# Fitting an antibody Fv to a winged helix-turn-helix protein

A phenylalanine on a helix, with an isoleucine and a lysine close by, is the landmark of this site on the target, a winged helix-turn-helix domain-containing protein. The binder is an antibody Fv. All structures and outcomes here are computed predictions, and none has been measured.

Target: MEFIKPRRKITYKERIQQIGELLNKYGEVSQIDLFKKWQITPHYIRTLLLYAKQVYTYAEYDEENGVLYIPERKQKGEASNE

Starting design: VH: EVQLVESGGGLVQPKGSLKLSCATSGFTFSSFASHWVRQAPGKDLEWVARIRPKANGGATYYAASVKDRITISRDDSQSMLYLEMNSLRSEDTAMYYCVRGSSRISYRGLNFWGQGTTLTVSS VL: EIQMTQTTSSLSASLGDRVTISCRASQDIKYEVNWYQQQPDGAVKLLIYYAGFLRSGVPSRFSGSGSGTDYSLTITNLEQEDIATYFCQQNKGQPLTFGGGTKLEIK

The predicted pose of the binder on its target:
Amino acid sequence: MEFIKPRRKITYKERIQQIGELLNKYGEVSQIDLFKKWQITPHYIRTLLLYAKQVYTYAEYDEENGVLYIPERKQKGEASNE
Amino acid sequence: EVQLVESGGGLVQPKGSLKLSCATSGFTFSSFASHWVRQAPGKDLEWVARIRPKANGGATYYAASVKDRITISRDDSQSMLYLEMNSLRSEDTAMYYCVRGSSRISYRGLNFWGQGTTLTVSS
Amino acid sequence: EIQMTQTTSSLSASLGDRVTISCRASQDIKYEVNWYQQQPDGAVKLLIYYAGFLRSGVPSRFSGSGSGTDYSLTITNLEQEDIATYFCQQNKGQPLTFGGGTKLEIK
């Protein structure tokens, strides 16, 4: 059993803000990135990403890959490793 | 509509050669990694090979069981994926699937599969 | 290489049932498991990625769970179209490897 570090409560508004920071820094943010970061349900993550798309109107949502991204920005790393 | 259509399967003799093809449509083929996955009759799915987009270096990767006998290649202008197979063995008998990978670093699914083409190596 | 084990090779169930298919990895794969459906005609599609994320267009009666080495696929309210063989597949290490499959049949 992993003995959990105390986690601070993160508000919905803070989650949207952090999504924006990741989006602007890396050009994209995925459902998997947020799961690793927050360990919350896939359903909640999807809700957050779809709302973030409404807030960050320069972004698009790739439904197939579960990724919020800025069009025409280069992806980092090896996109095709799968 | 995303489509992947394999062809070129058939019956070959041991030590023979065969080239499988996969015609793709409905997406920007050049932006995606591509895979071959096979399944021998009554056996598990086995990953065979991967080729990256040329924009990401175009590197190829092979399963140990087929290394040095098999070449994966792509023709982005024709949206075609190929698998050239040499020195064929009876264990290469399988259904071969053309598979589209992801174009994103944060997503790792084998997203779309063709219908498969059957290769039979006579014993 | 990382081995994926599905100890149940065949499973019989009735329409409307809830079924759970298990998959075990030879080492911790940190949620890097995908689930595929292979229909009797051989057609394969991705259902779930990263242990619990449902692929777009897949019915919500499918779900995935697990952690560490132990993962499962659950189908609720079983329908006729769900008759298929289900495979897990790990993405943690190369080469990519699949479980042996679990064939789901209607009794």

Numbering runs sequentially along each chain. Binder residues are marked VH or VL, and unmarked residues are the target's.

At the start, VL covers the helical face. VL Tyr31, VL Tyr50 and VL Phe53 surround that phenylalanine, Phe35, while VL Tyr49 rests on Ile32. CDR-H3 reaches an acidic patch, where VH Arg100 forms a salt bridge with Glu64 and VH Arg104 pairs with Glu28 and Asp62.

## 1. VH R50H+R52H

With R50H+R52H in CDR-H2, the variant ranks about level with the start and is not kept. Both arginines only graze the target's C-terminal tail, and the shorter, largely neutral histidines do much the same near Ser80 and Asn81. There seems to be little interaction to lose in this pose.

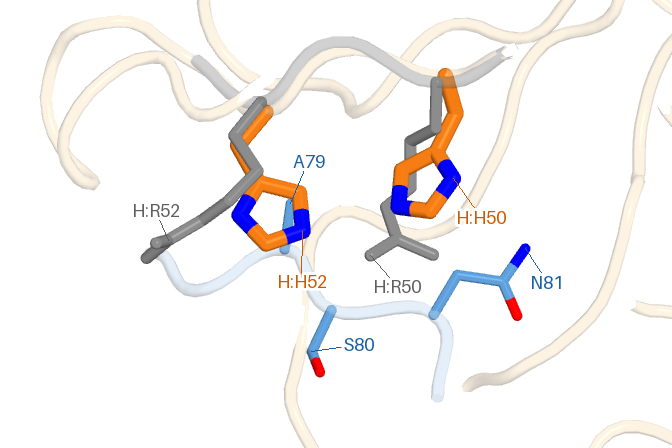
VH R50H+R52H near target Ala79, Ser80 and Asn81, with the old binder laid onto the new pose, old side chains gray, new ones orange and target residues blue. Each close-up shows one of several predicted models, with close polar atoms joined by dashes; a bond that most other predictions lack is treated as absent in the text.

## 2. VL Y31V

Y31V in CDR-L1 is expected to hurt, so the tyrosine stays. Its ring lies against target Phe35, whereas the valine variant cannot be placed reliably. A short, branched side chain probably lacks the reach and flat surface needed to meet the phenylalanine.

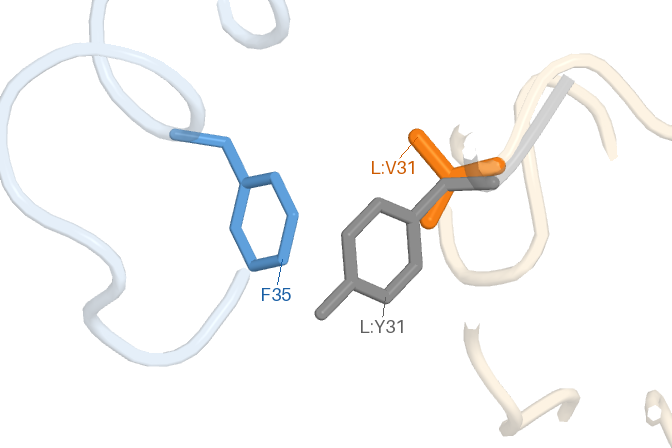
VL Y31V beside target Phe35, with the variant laid onto the earlier design's pose.

## 3. VH F112P + VL Y50E

The predicted effect of VH F112P + VL Y50E is strongly negative, and both are discarded. VH Phe112 in CDR-H3 only brushes Glu64, but VL Tyr50 in CDR-L2 covers Ile32, Phe35 and Lys36. No convincing complex emerges for the variant. A carboxylate on that largely hydrophobic patch is a likely culprit, though proline could also distort CDR-H3, and the effects cannot be separated.

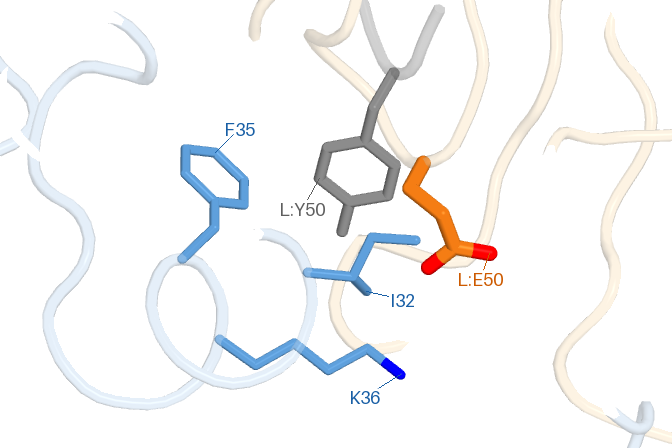
VL Y50E with target Ile32, Phe35 and Lys36.

## 4. VH N111F

N111F in CDR-H3 leaves the ranking essentially unchanged. The asparagine hardly reaches Glu64, while the phenylalanine lies against it. VH Arg104 also gains a hydrogen bond to Gln75, and VH Tyr107 meets Ile32. The extra contact brings no evident benefit, perhaps because a phenyl ring offers a carboxylate little, and the asparagine is retained.

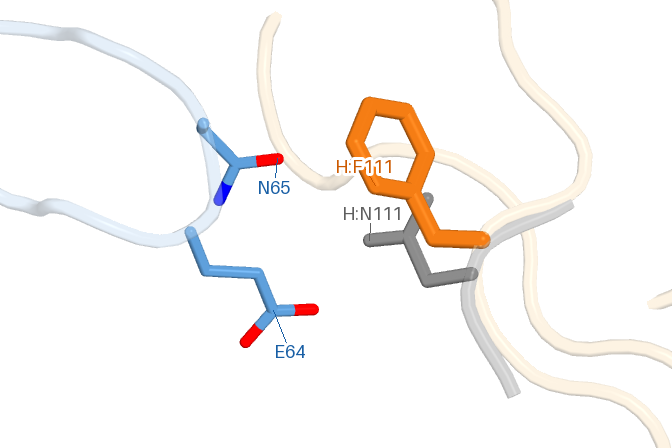
VH N111F next to target Glu64 and Asn65.

## 5. VL Q94D

Q94D in CDR-L3 is predicted to be harmless but no help, and is not adopted. The glutamine skims Asn81, and the shorter aspartate finds no lasting partner. The position appears too peripheral for the new charge to matter.

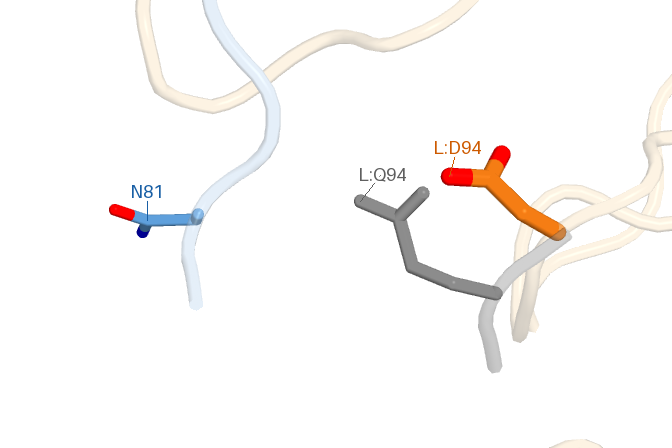
VL Q94D near target Asn81.

## 6. VH R108K

R108K in CDR-H3 ranks alongside the best design so far, which remains the starting one. The arginine lightly touches Asn81 and Glu82, and lysine keeps the charge without holding a contact. The pose shifts, separating VH Arg104 from Asp62 and Val67, and VL Phe53 from Ile45. Those particular contacts may therefore count for little.

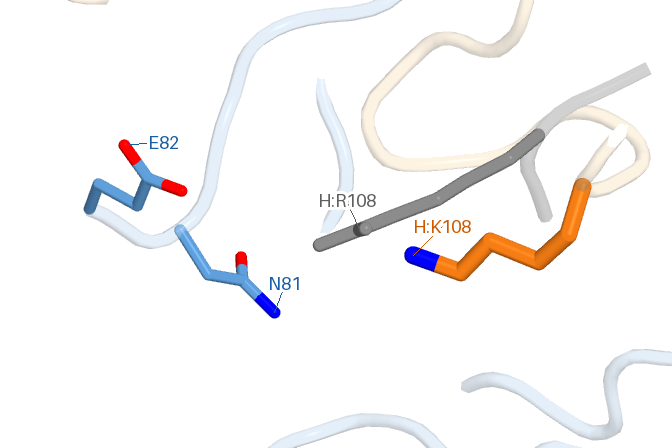
VH R108K with target Asn81 and Glu82.

## 7. VL F53W

F53W in CDR-L2 ranks far lower and is dropped. The phenylalanine nestles among Gln31, Phe35, Pro42 and Ile45, and with tryptophan the Fv has no well-defined position on the target. Both side chains are aromatic, so the likely problem is shape: a recess that takes a phenyl ring may have no room for an indole.

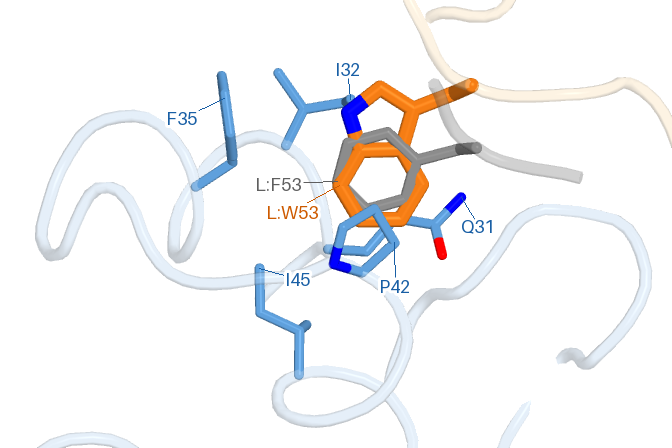
VL F53W among target Gln31, Ile32, Phe35, Pro42 and Ile45.

## 8. VH R104W

The predicted effect of R104W in CDR-H3 is neutral, and it is not carried forward. Arginine's salt bridges to Glu28 and Asp62 give way to tryptophan packing against Glu28, Val67 and Lys74. Nearby, VH Ser102 gains a hydrogen bond to Glu82, VH Ile105 reaches Val67 and VH Tyr107 meets Ile32. Either these contacts compensate, or the salt bridges contribute less than their appearance suggests.

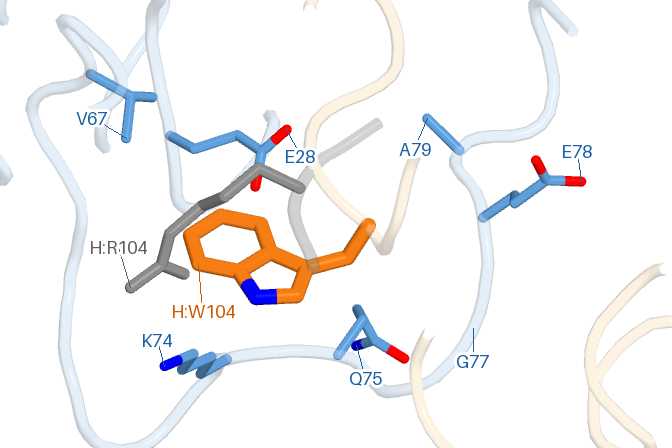
VH R104W with target Glu28, Val67, Lys74 and nearby tail residues.

## 9. VH I105P

I105P in CDR-H3 ranks higher and becomes the best design so far. The isoleucine leans on Lys76 and Ala79, whereas proline has no persistent contact of its own. The gains are among its neighbors, as VH Ser103 hydrogen-bonds to Asn65 and VH Tyr107 settles against Ile32. Proline restricts the backbone, so it may favor a loop shape that presents those residues better.

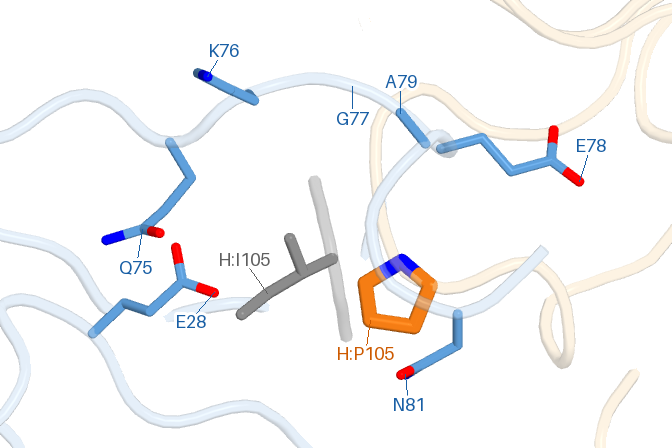
VH I105P with target Glu28 and tail residues including Gln75, Lys76 and Ala79.

## 10. VL Y49S

Y49S in the VL framework makes no appreciable difference to the ranking, so the tyrosine remains. Its contact with Ile32 disappears, and serine makes none in return. The pose moves, giving VL Arg55 a salt bridge to Glu64 and taking VL Ser56 off Glu63. The new charge pair may offset the missing ring.

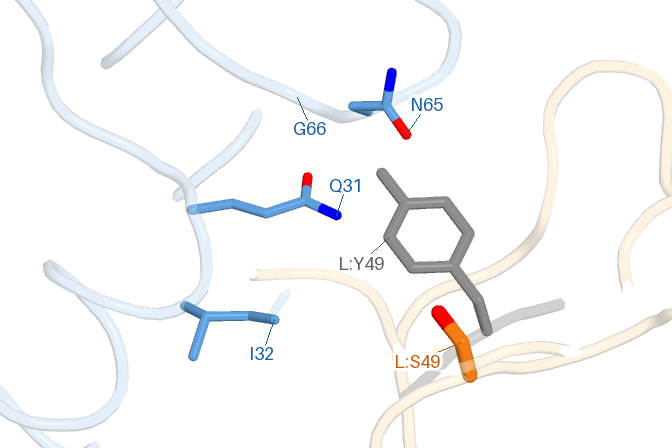
VL Y49S near target Gln31, Ile32, Asn65 and Gly66.

## 11. VH R52D

R52D in CDR-H2 is expected neither to help nor to hurt, and is set aside. In the best design so far, this arginine rests against Glu82. The aspartate stays clear of the target, and the pose shifts. Tolerance of a charge reversal suggests that this contact with the tail's tip matters little.

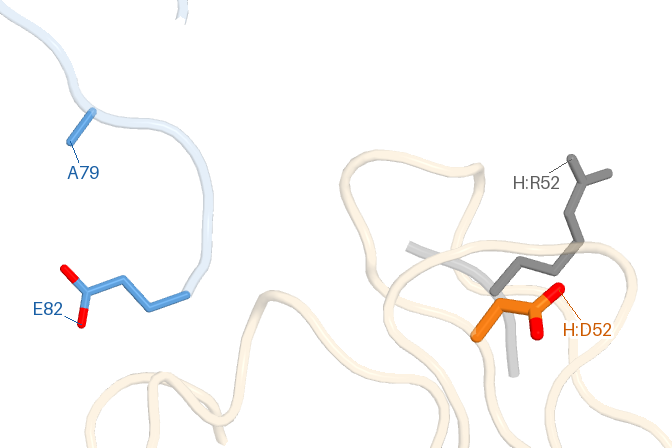
VH R52D with target Ala79 and Glu82.

## 12. VL G52V

G52V in CDR-L2 is predicted to be helpful and joins VH I105P in the best design so far. Glycine scarcely reaches Pro42, while valine presses against both Pro42 and Phe35, plausibly filling a gap beside the hydrophobic patch. VL Tyr49 gains a hydrogen bond to Gln31, VL Phe53 adds Ile32, and VL Tyr50 recovers its starting contact with Lys36. In exchange, VH Tyr107 leaves Ile32 and VL Ser56 leaves Glu63.

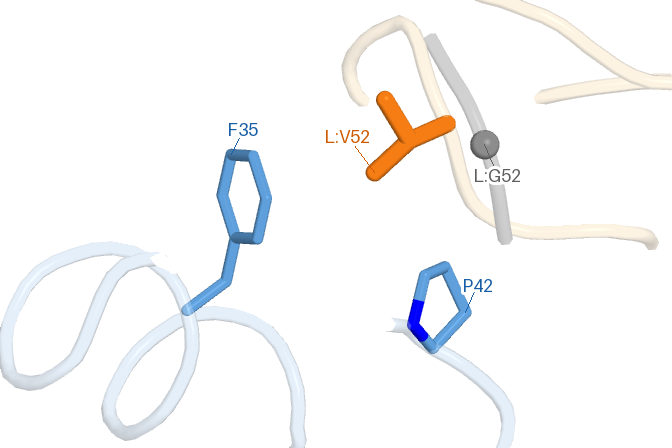
VL G52V beside target Phe35 and Pro42.

## 13. VL Y50L

Y50L in CDR-L2 is predicted to be very harmful and is rejected. Leucine still touches Ile32 and Phe35 but misses Lys36, which now forms a salt bridge with VL Glu32. VL Phe53 also loses Ile32. These modest changes do not fully explain so large a drop, but hydrophobicity alone seems insufficient. Tyrosine's long, flat side chain may be what spans the helix as far as the lysine.

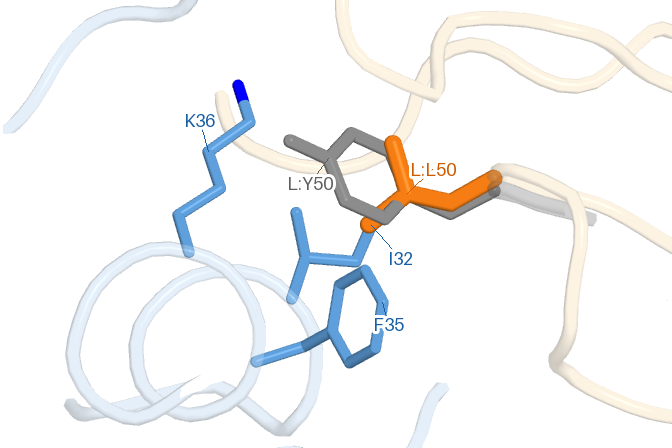
VL Y50L with target Ile32, Phe35 and Lys36.

## 14. VL Y49S+F53E

Y49S+F53E ranks far below the best design so far, and neither mutation is kept. VL Tyr49 normally hydrogen-bonds to Gln31 and touches Ile32, while VL Phe53 fills the mostly nonpolar recess by Phe35. Without them, no trustworthy pose is found. Burying glutamate there is probably costly, and Y49S alone is neutral in variant 10. That test precedes the Gln31 hydrogen bond, however, so the serine may share the blame.

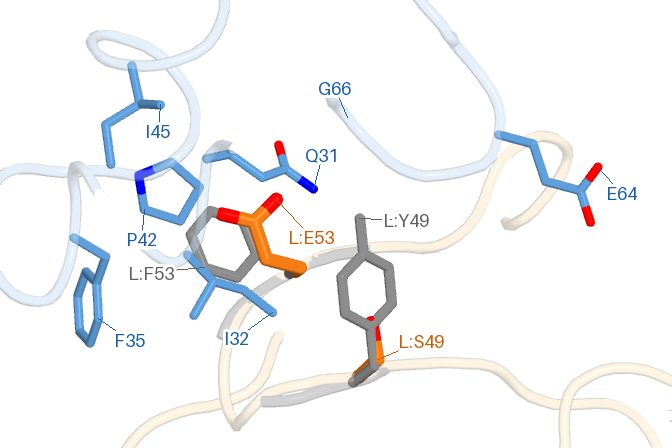
VL Y49S+F53E near target Gln31, Ile32, Phe35, Pro42 and Ile45, with the variant laid onto the earlier design's pose.

## 15. VH F32H+R104S

The predicted effect of F32H+R104S is positive, and both mutations are kept. Neither residue at VH position 32, in CDR-H1, holds a target contact. In CDR-H3, VH Ser104 gives up the arginine's salt bridges and its Val67 contact, stays against Asn65, and forms backbone-to-backbone hydrogen bonds with Gly77 and Ala79.

VH Ser103 also pairs with the Gly77 backbone, VH Pro105 meets Gln75 and VH Tyr107 hydrogen-bonds to Asn65, while VH Asn56 leaves Ala79. A small side chain may let the target's tail lie closer along the loop, although neither mutation is tested alone.

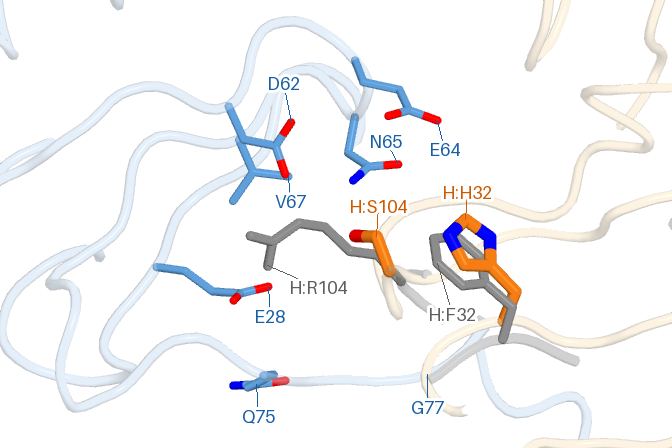
VH F32H+R104S with target residues including Glu28, Asp62, Asn65, Val67 and Gly77.

## The final design

The overall best carries VH F32H+R104S+I105P and VL G52V. It ranks far higher than the start, and its interface is predicted with moderate confidence.

Final design: VH: EVQLVESGGGLVQPKGSLKLSCATSGFTFSSHASHWVRQAPGKDLEWVARIRPKANGGATYYAASVKDRITISRDDSQSMLYLEMNSLRSEDTAMYYCVRGSSSPSYRGLNFWGQGTTLTVSS VL: EIQMTQTTSSLSASLGDRVTISCRASQDIKYEVNWYQQQPDGAVKLLIYYAVFLRSGVPSRFSGSGSGTDYSLTITNLEQEDIATYFCQQNKGQPLTFGGGTKLEIK

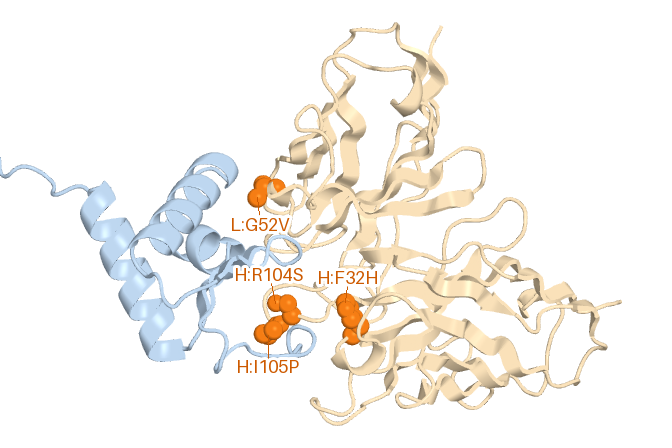
The whole final complex, with the target pale blue, the binder pale orange and the side chains that differ from the start as orange spheres.

## What this target wants from a binder

The predictions favor a closely fitted, largely aromatic surface around target Phe35 and Ile32: tyrosines at VL positions 31 and 50, phenylalanine at VL 53, and a compact hydrophobic residue such as valine at VL 52. They argue against trading those tyrosines for aliphatic residues or enlarging VL Phe53. Glutamate on this patch also looks unfavorable, though it appears only in paired mutations.

In CDR-H3, they favor proline at VH 105 and, alongside VH His32, serine at VH 104, with the loop's backbone paired to the target's tail. VH Tyr107 engages Asn65, and VH Arg100 keeps its salt bridge to Glu64. Added aromatic bulk at VH 104 or VH 111 brings no predicted gain.

Changing charges at the rim also achieves little in the earlier poses. In the final model, however, VH Arg50 and VH Arg52 engage Glu78 and VH Arg108 hydrogen-bonds to Asn81, so these arginines may no longer be so easy to replace.